The binder covered a broad surface on a histidine phosphatase superfamily protein from Cloacibacterium, running from an exposed strand edge, across a hydrophobic patch bordered by lysines, to a pocket lined with polar and aromatic residues. All structures and binding outcomes here were predicted by computation, with nothing measured experimentally.

Target sequence: MKIFKIASFLLLLSLFSYNLTFAQQKVDTVFVGKATSKTIKQSIDKKALVYIIVRHGEKENNGKNPHLSEPGKERAKHLAQLFKKVKIQNAFSTDFFRTRETLEPLILEKKLDLKIYNPKEISEFVKNDLSKNTGVNIISGHSNTNPVLLNELIQQPLFKDIPDEKFNDIYIVNFFENDKKVKVYHLLY

Starting minibinder, 63 residues: MRPPERLTYAEYLEAIRRYERGEGEGGEDTPPPYIVEPDDEEEQRRYERYLRRLRNDPSFEPR

Structure prediction before any mutation:
């Protein structure tokens, strides 16, 4: 009887702790605007753990793993230019030509290694890779996985799938560990 | 200083579309803040179901 009551109490504490953690994470604000070198710099707080999340650029329509189209390559160069004056510590991509190539000009300029994540294992990616970092992290993904990544980061089902024709969203997420608040910039480039 | 405007998700998407059209509010160098409301508790349950299915759906393709 005593052991049974202790086990029941520990189970209740576990459930209670889960709900409290989830309820305590709150997106404070979402800032919406145009991506410029100035707004990009303003969107990154030097005291925060920062995630920059983008979809791959425009792609060819040939096969299962298309490369970037010419507009997609221009978009990748534009992305690198926007972040030229931003120190970035880590770069991540899914293992597709289009997602890797979207970061290629940026990672070459900044001399970063590109780390691969599995888009089917977003919770593990957040837990094992993203949460252990400090500083600024850039992640290239997909219209139907980036909302999952964003929602997993903020622990809240806020973001929905991105339209298939939309390639110009930059999400910049700032985590402030001490007060568990989240600020999001949604910038258009 | 005014508090951030509260938007539904649909209003948030319209704000994005306005910026794409060059009709955004506020200064060009100062993105305005919004408080975007999540839909409801049913959306939370849909999100949790979505995460479980993502790993197990053989038809899933990253887009």
């Amino acid at each position: 009887m005593k052991i049974f009551k202790i086990a029941s109490f520990l189970l209740l504490l576990s459930l209670f702790s889960y709900n409290l953690t989830f309820a305590q994470q709150k997106v404070d604000t979402v800032f919406v605007g145009k991506a410029t070198s100035k707004t990009i710099k303003q969107s990154i707080d030097k005291k925060a753990l920062v995630y920059i999340i983008v979809r791959h650029g425009e792609k060819e329509n040939n096969g299962k793993n298309p490369h970037l189209s010419e507009p997609g390559k221009e978009r990748a160069k534009h992305l690198a230019q926007l972040f030229k004056k931003v120190k970035i510590q880590n770069a991540f991509s899914t293992d597709f030509f289009r997602t890797r190539e979207t970061l290629e000009p940026l990672i070459l300029e900044k001399k970063l290694d590109l780390k691969i994540y599995n888009p089917k294992e977003i919770s593990e990616f957040v837990k094992n890779d993203l949460s252990k970092n400090t500083g600024v992290n850039i992640i290239s993904g997909h219209s139907n996985t980036n909302p999952v990544l964003l929602n997993e980061l903020i622990q809240q089902p806020l973001f929905k799938d991105i339209p298939d024709e939309k390639f110009n969203d930059i999400y910049i997420v700032n985590f402030f560990e001490n007060d568990k608040k989240v600020k999001v910039y949604h910038l258009l480039y | 200083m005014r508090p951030p405007e509260r938007l539904t998700y649909a209003e948030y998407l319209e704000a994005i579309r306005r910026y794409e059209r060059g009709e955004g509010e506020g200064g060009e160098d100062t993105p305005p803040p919004y408080i975007v409301e999540p839909d409801d508790e049913e959306e939370q349950r849909r999100y949790e179901r979505y995460l479980r299915r993502l790993r197990n759906d053989p038809s899933f393709e990253p887009r």

The binder's first helix lay on the hydrophobic patch, and its short strand paired with target Val30 and Val32. Its second helix led to a tail that placed Pro62 and Arg63 in the pocket. Each mutant was compared with its parent, the best design at that point.

## Mutant 1

Asp29Leu with Gln44Arg ranked lower than the starting design. Binder Asp29 had formed a salt bridge with target Lys38, which leucine could not make, and the new side chain only grazed target Thr39 and Gln42. Arg44 kept little of glutamine's packing against target Pro157. Either loss could have mattered.

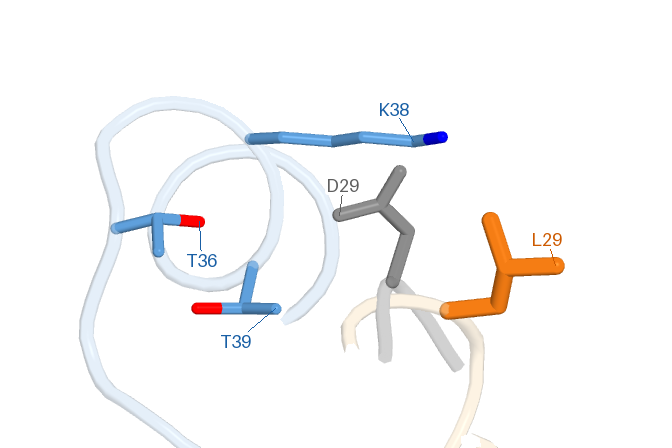
Asp29Leu, with the old side chain in gray, the new one in orange, and target Thr36, Lys38 and Thr39 in blue. Each close-up shows one of several predicted models, with close polar atoms joined by dashes; the text follows the consensus of the predictions, so the two can differ.

## Mutant 2

Glu20Leu, Pro38Ala and Arg63Tyr together were predicted to diminish binding sharply. The mutant could not be placed reliably on the target, so only the old contacts offered clues. Binder Glu20 had paired with target Lys166, and Arg63 with target Asp161 and Asp164, while Pro38 had made little contact. Removing those complementary charges was a plausible cause.

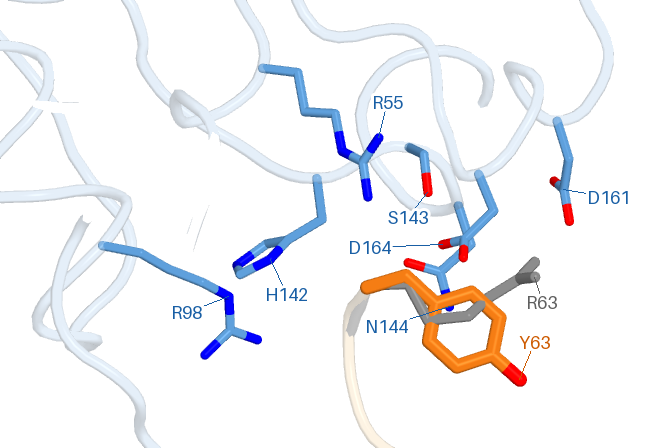
Arg63Tyr beside target Arg55, Asn144, Asp161 and Asp164.

## Mutant 3

The mutant carrying Glu28Pro and Val36Ile was expected to be a much stronger binder, and it became the parent. Isoleucine, one carbon larger than valine, retained contact with target Val30 and Leu158 and also reached Phe159. Pro28 had no lasting contact, though it may have stiffened a loop where glutamate had only brushed target Thr39. The two contributions could not be separated.

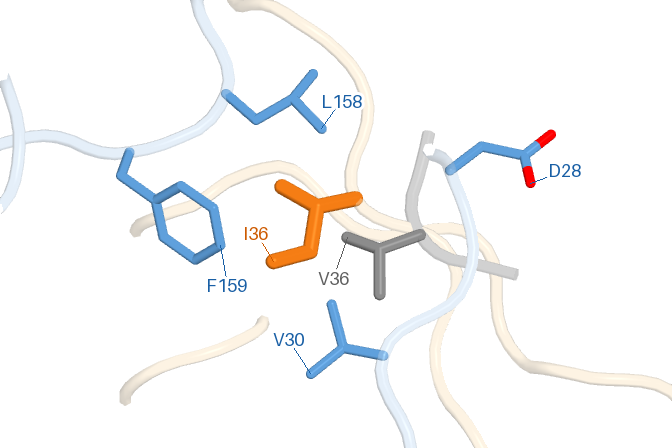
Val36Ile among target Asp28, Val30, Leu158 and Phe159.

## Mutant 4

Combining Tyr9Ile with Tyr47Gln gave a design that ranked far lower. Binder Tyr9 had packed against target Phe159 and Lys160 and hydrogen bonded to that loop's backbone. Isoleucine still touched the loop but had no hydroxyl to offer. Gln47 lost tyrosine's hydrogen bonds to target Asp161, so both mutations probably loosened the hold on the same loop.

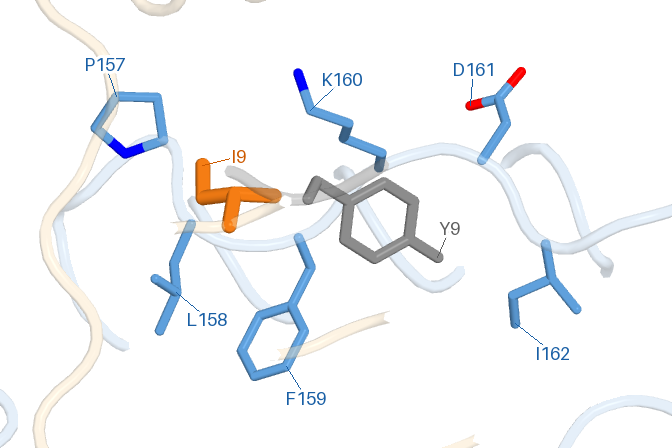
Tyr9Ile alongside the target loop from Pro157 to Ile162.

## Mutant 5

Asp40Ser and Pro62Phe left predicted binding essentially unchanged, and the parent was kept. Neither residue at binder position 40 engaged the target consistently. Phe62 preserved proline's contacts with target Phe96, Pro119 and His142, adding Lys120 and Thr145. The pocket appeared to have room for an aromatic ring, although the extra packing brought no net gain in this pairing.

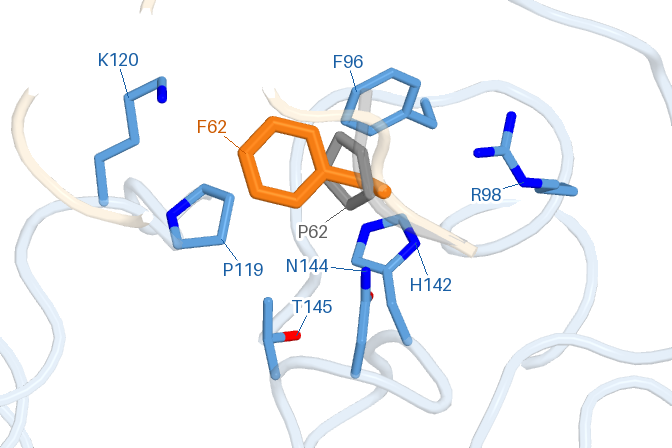
Pro62Phe with target Phe96, Pro119, Lys120, His142 and Thr145.

## Mutant 6

With Pro31Arg and Tyr50Leu, the design was expected to be a much weaker binder. Arg31 barely reached target Val32, against which proline had rested. Leu50 exchanged tyrosine's hydrogen bond to target Asp161 for nonpolar contact with target Val148. The binder's first helix also lost contacts, suggesting a disturbance beyond the mutated sites.

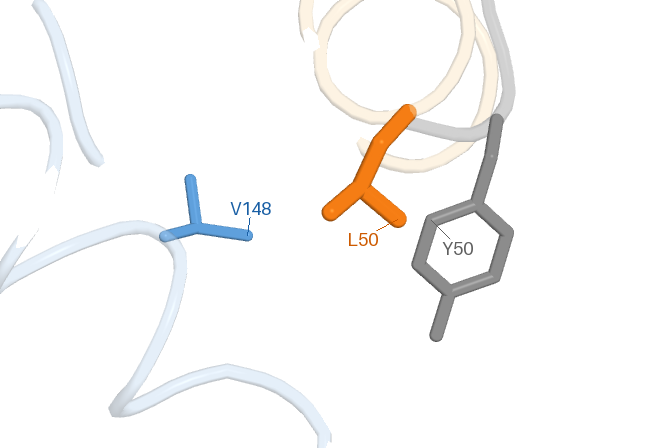
Tyr50Leu near target Val148, with the old binder superimposed on the new pose.

## Mutant 7

Glu20Leu plus Tyr50Lys ranked far below the parent. Leu20 still packed against target Leu188 but gave up the salt bridge to Lys166 and the hydrogen bond to Asn168. Binder Lys50 formed a salt bridge with target Asp161 and a hydrogen bond to the Asn144 backbone. Those apparently did not offset the losses at position 20 and elsewhere in the binder's first helix.

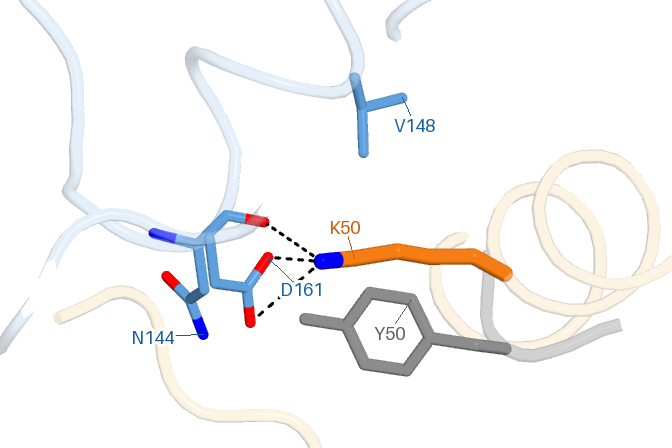
Tyr50Lys with target Asn144, Val148 and Asp161, the old binder overlaid on the new pose.

## Mutant 8

Ile35Met and Gln44Arg were predicted to diminish binding greatly. Methionine lay against target Asp28, as isoleucine had, while Arg44 again made only glancing contact with target Pro157. Binder Tyr47 also shifted from target Lys160 and Asp161 toward Asn151 and Pro157. These changes did not clearly explain so large a drop.

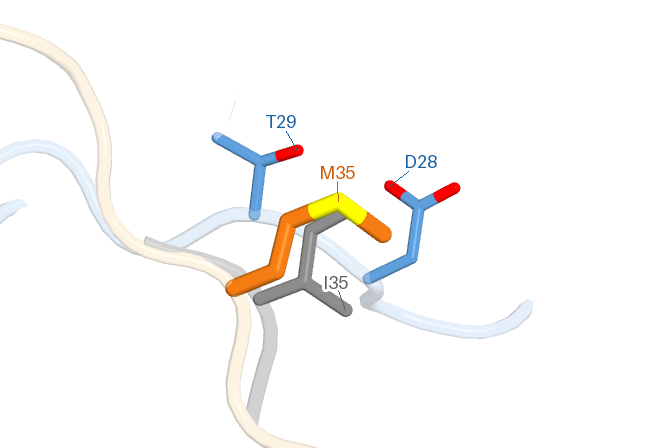
Ile35Met next to target Asp28 and Thr29.

## Mutant 9

Pro32Val, Tyr50His and Pro62Phe were predicted to boost binding, and all three passed into the new parent. Binder Val32 made a backbone hydrogen bond with target Val32, where the parent's proline had lacked stable contact. Valine suits a strand and, unlike proline, has a backbone NH.

His50 kept a hydrogen bond to target Asp161 and added one to the Asn144 backbone, while Phe62 again extended to target Lys120 and Thr145. Since Pro62Phe had brought no net gain in mutant 5, the benefit may have depended on its new companions.

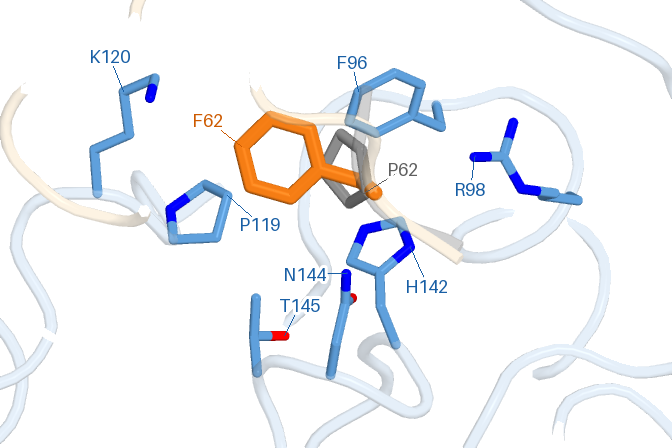
Pro62Phe amid target Phe96, Arg98, Lys120, His142 and Thr145.

## Mutant 10

Asp39Ser with Glu41Pro ranked about level with the parent and was not carried forward. Serine replaced the salt bridge to target Lys160 with a hydrogen bond, suggesting that a neutral polar group could suffice there. Binder position 41 had no persistent target contact before or after.

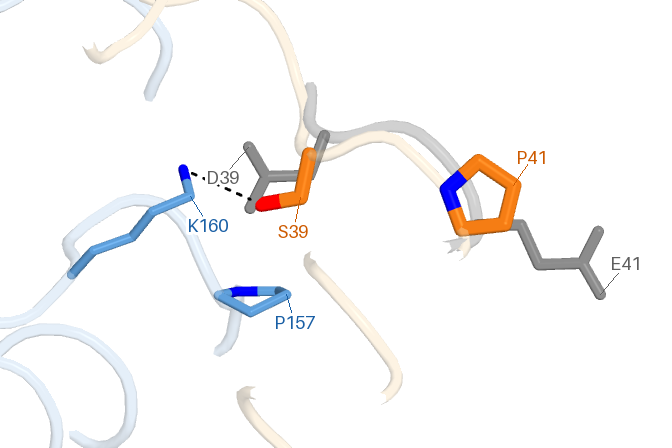
Asp39Ser and Glu41Pro with target Pro157 and Lys160.

## Mutant 11

Expected binding hardly moved with Arg52Thr and Phe60Trp, so the parent stayed. Neither arginine nor threonine at binder position 52 held a target contact. Trp60 rested against target Asn144 just as phenylalanine had, its larger ring finding no additional partner.

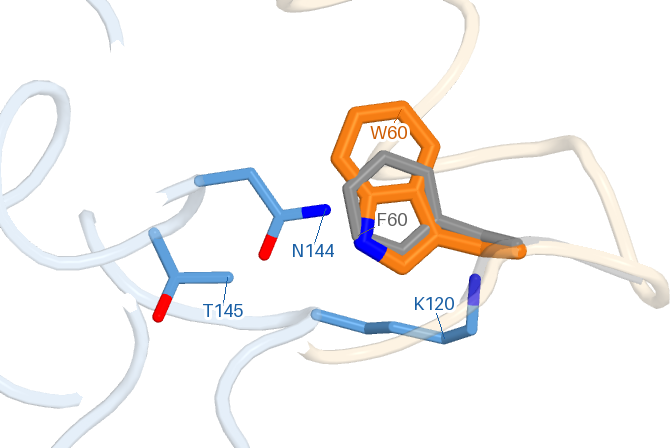
Phe60Trp near target Lys120, Asn144 and Thr145.

## Mutant 12

Ile16Asp, Tyr19Leu and Tyr47Ile together ranked about the same as the parent, which was retained. Asp16 lost packing against target Val32 and His186 but gained a salt bridge to Lys166, despite the nearby negative charge of target Asp169. Leu19 still covered target Val32 and Leu188, and Ile47 still met target Pro157, though both tyrosine hydrogen bonds disappeared. Gains and losses may have balanced.

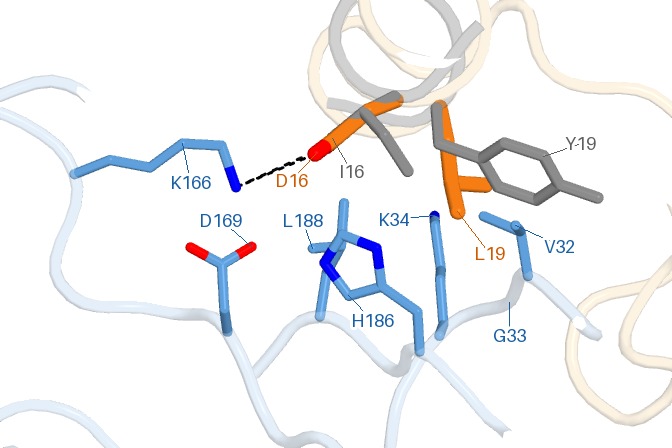
Ile16Asp and Tyr19Leu with target Val32, Lys166, Asp169, His186 and Leu188.

## Mutant 13

Ile36Val, Leu51Lys and Phe60Asn were expected to make a weaker binder. Val36 kept the same partners as isoleucine, and Lys51 added a salt bridge to target Glu152 while staying against Val148. Asn60, however, lost the ring's contact with target Asn144, and binder Leu54 let go of target Lys120. A looser tail may have outweighed the new charge pair.

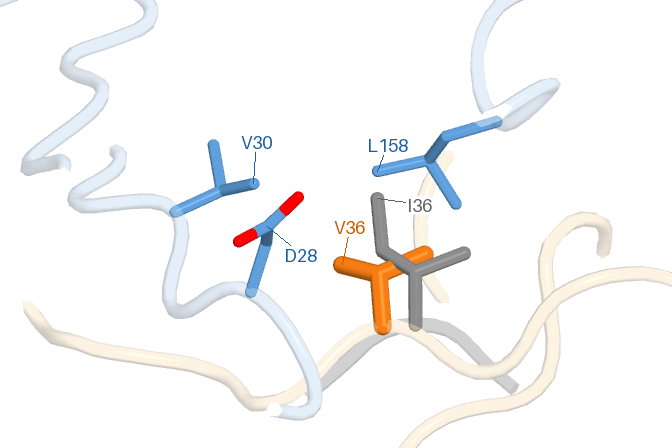
Ile36Val beside target Asp28, Val30 and Leu158.

## Mutant 14

The pair Asp29Ile and Glu61Gly ranked lower. Ile29 lost the salt bridge to target Lys38 and found no replacement, echoing mutant 1. Gly61 preserved the hydrogen bond to target Asn144, which required only backbone atoms. The missing charge was a likely contributor, though glycine could also have made the tail too flexible.

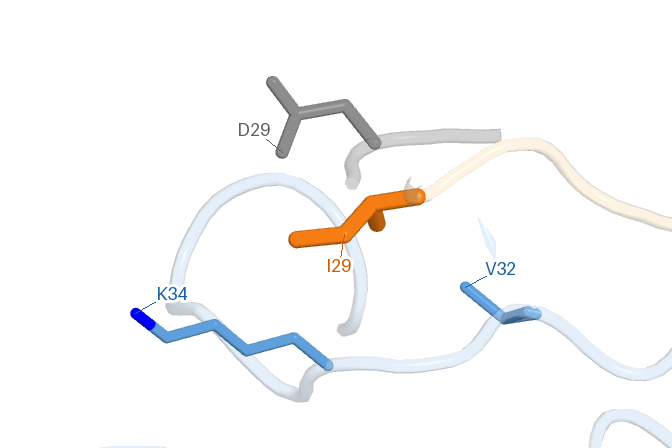
Asp29Ile with target Val32 and Lys34, the old binder superimposed on the new pose.

## Mutant 15

Tyr12Gln, Glu43His and Arg63His were predicted to diminish binding substantially. Binder Tyr12 had covered target Val30, Val32 and Phe159 and hydrogen bonded to His186, whereas glutamine merely skimmed Val30. His43 retained little contact with target Lys160. His63 kept its backbone hydrogen bonds, but arginine's salt bridges to target Asp161 and Asp164 gave way to a hydrogen bond with Asp164. Lost packing and lost charge could both have contributed.

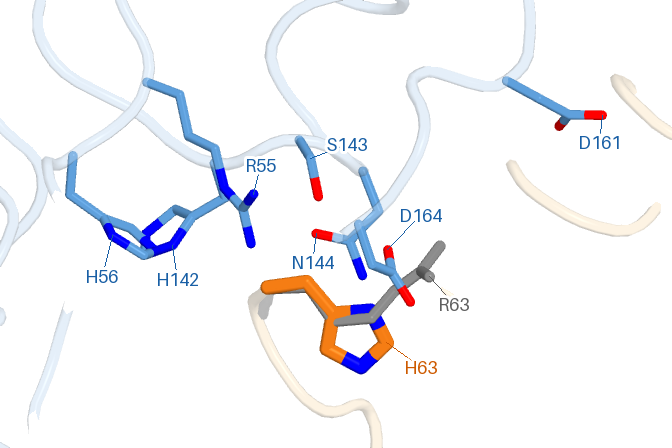
Arg63His among target Arg55, His56, Asn144, Asp161 and Asp164.

## Mutant 16

The design with Ile36Val, Gln44Arg and Phe62Pro ranked far lower than the parent. Val36 lacked the backbone hydrogen bond to target Asp28, and Pro62 gave up packing against target Pro119, Lys120 and Thr145. Arg44 did settle against target Pro157 this time, but binder Tyr47 and His50 lost their respective hydrogen bonds to target Asn151 and Asp161.

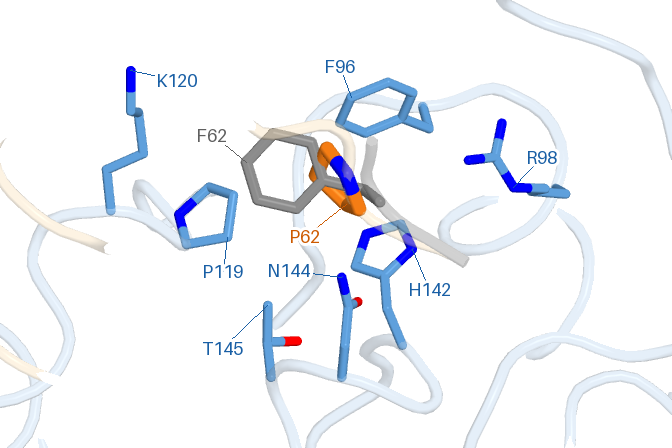
Phe62Pro with target Phe96, Pro119, Lys120, His142 and Thr145.

## Mutant 17

Ile36Val and Phe62Pro on their own were expected to yield a weaker binder. The backbone bond to target Asp28 again disappeared, as did the ring's packing against target Lys120 and Thr145. The drop was smaller than for mutant 16, which differed only by Gln44Arg, implying that the arginine carried its own penalty in that background.

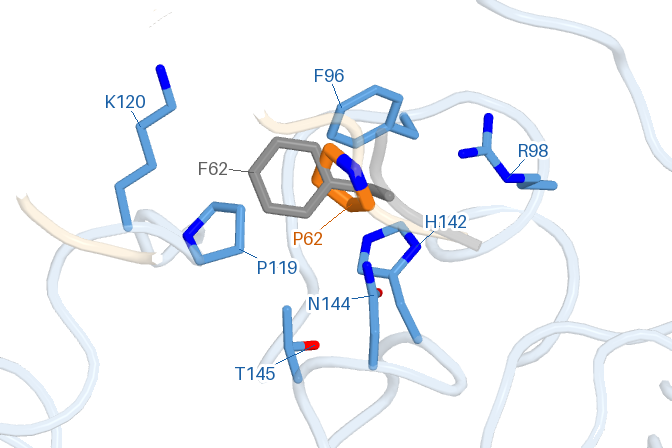
Phe62Pro beside target Phe96, Arg98, Pro119 and His142.

## What the target favored

The best design was mutant 9, which ranked far higher than the start and had a confidently predicted interface. It carried Glu28Pro, Pro32Val, Val36Ile, Tyr50His and Pro62Phe.

Final sequence: MRPPERLTYAEYLEAIRRYERGEGEGGPDTPVPYIIEPDDEEEQRRYERHLRRLRNDPSFEFR

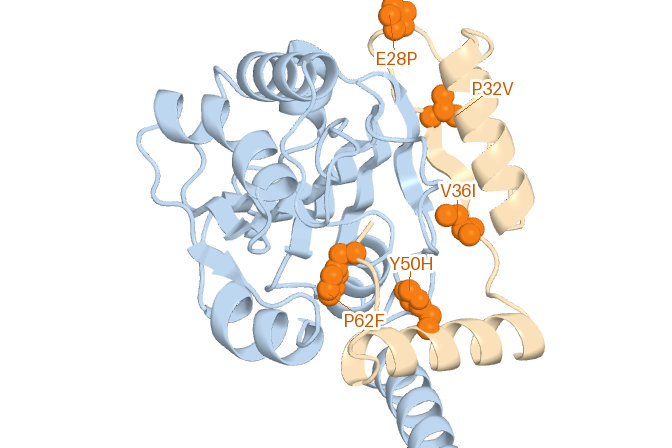
The final complex, with the target in pale blue, the binder in pale orange and side chains that differ from the start as orange spheres.

The predictions favored a binder that paired its backbone with the target's strand edge through Val32, Tyr34 and Ile36. On the adjoining hydrophobic patch, they favored tyrosines at binder positions 9 and 12, which combined packing with hydrogen bonding. Around the pocket, the preferred combination was a hydrogen-bonding histidine at 50 and aromatic rings at 60 and 62. Complementary charges completed the modelled interface: acids at binder 20 and 29 for target Lys166 and Lys38, and arginine at binder 63 for target Asp161 and Asp164.

The predictions disfavored hydrophobic replacements for those acids, loss of Arg63, arginine at 44, and combinations with leucine or lysine at 50. Binder positions 16, 19, 39 to 41 and 52 tolerated the substitutions tried. Because the mutations came in groups, most of these single-position preferences remained inferences.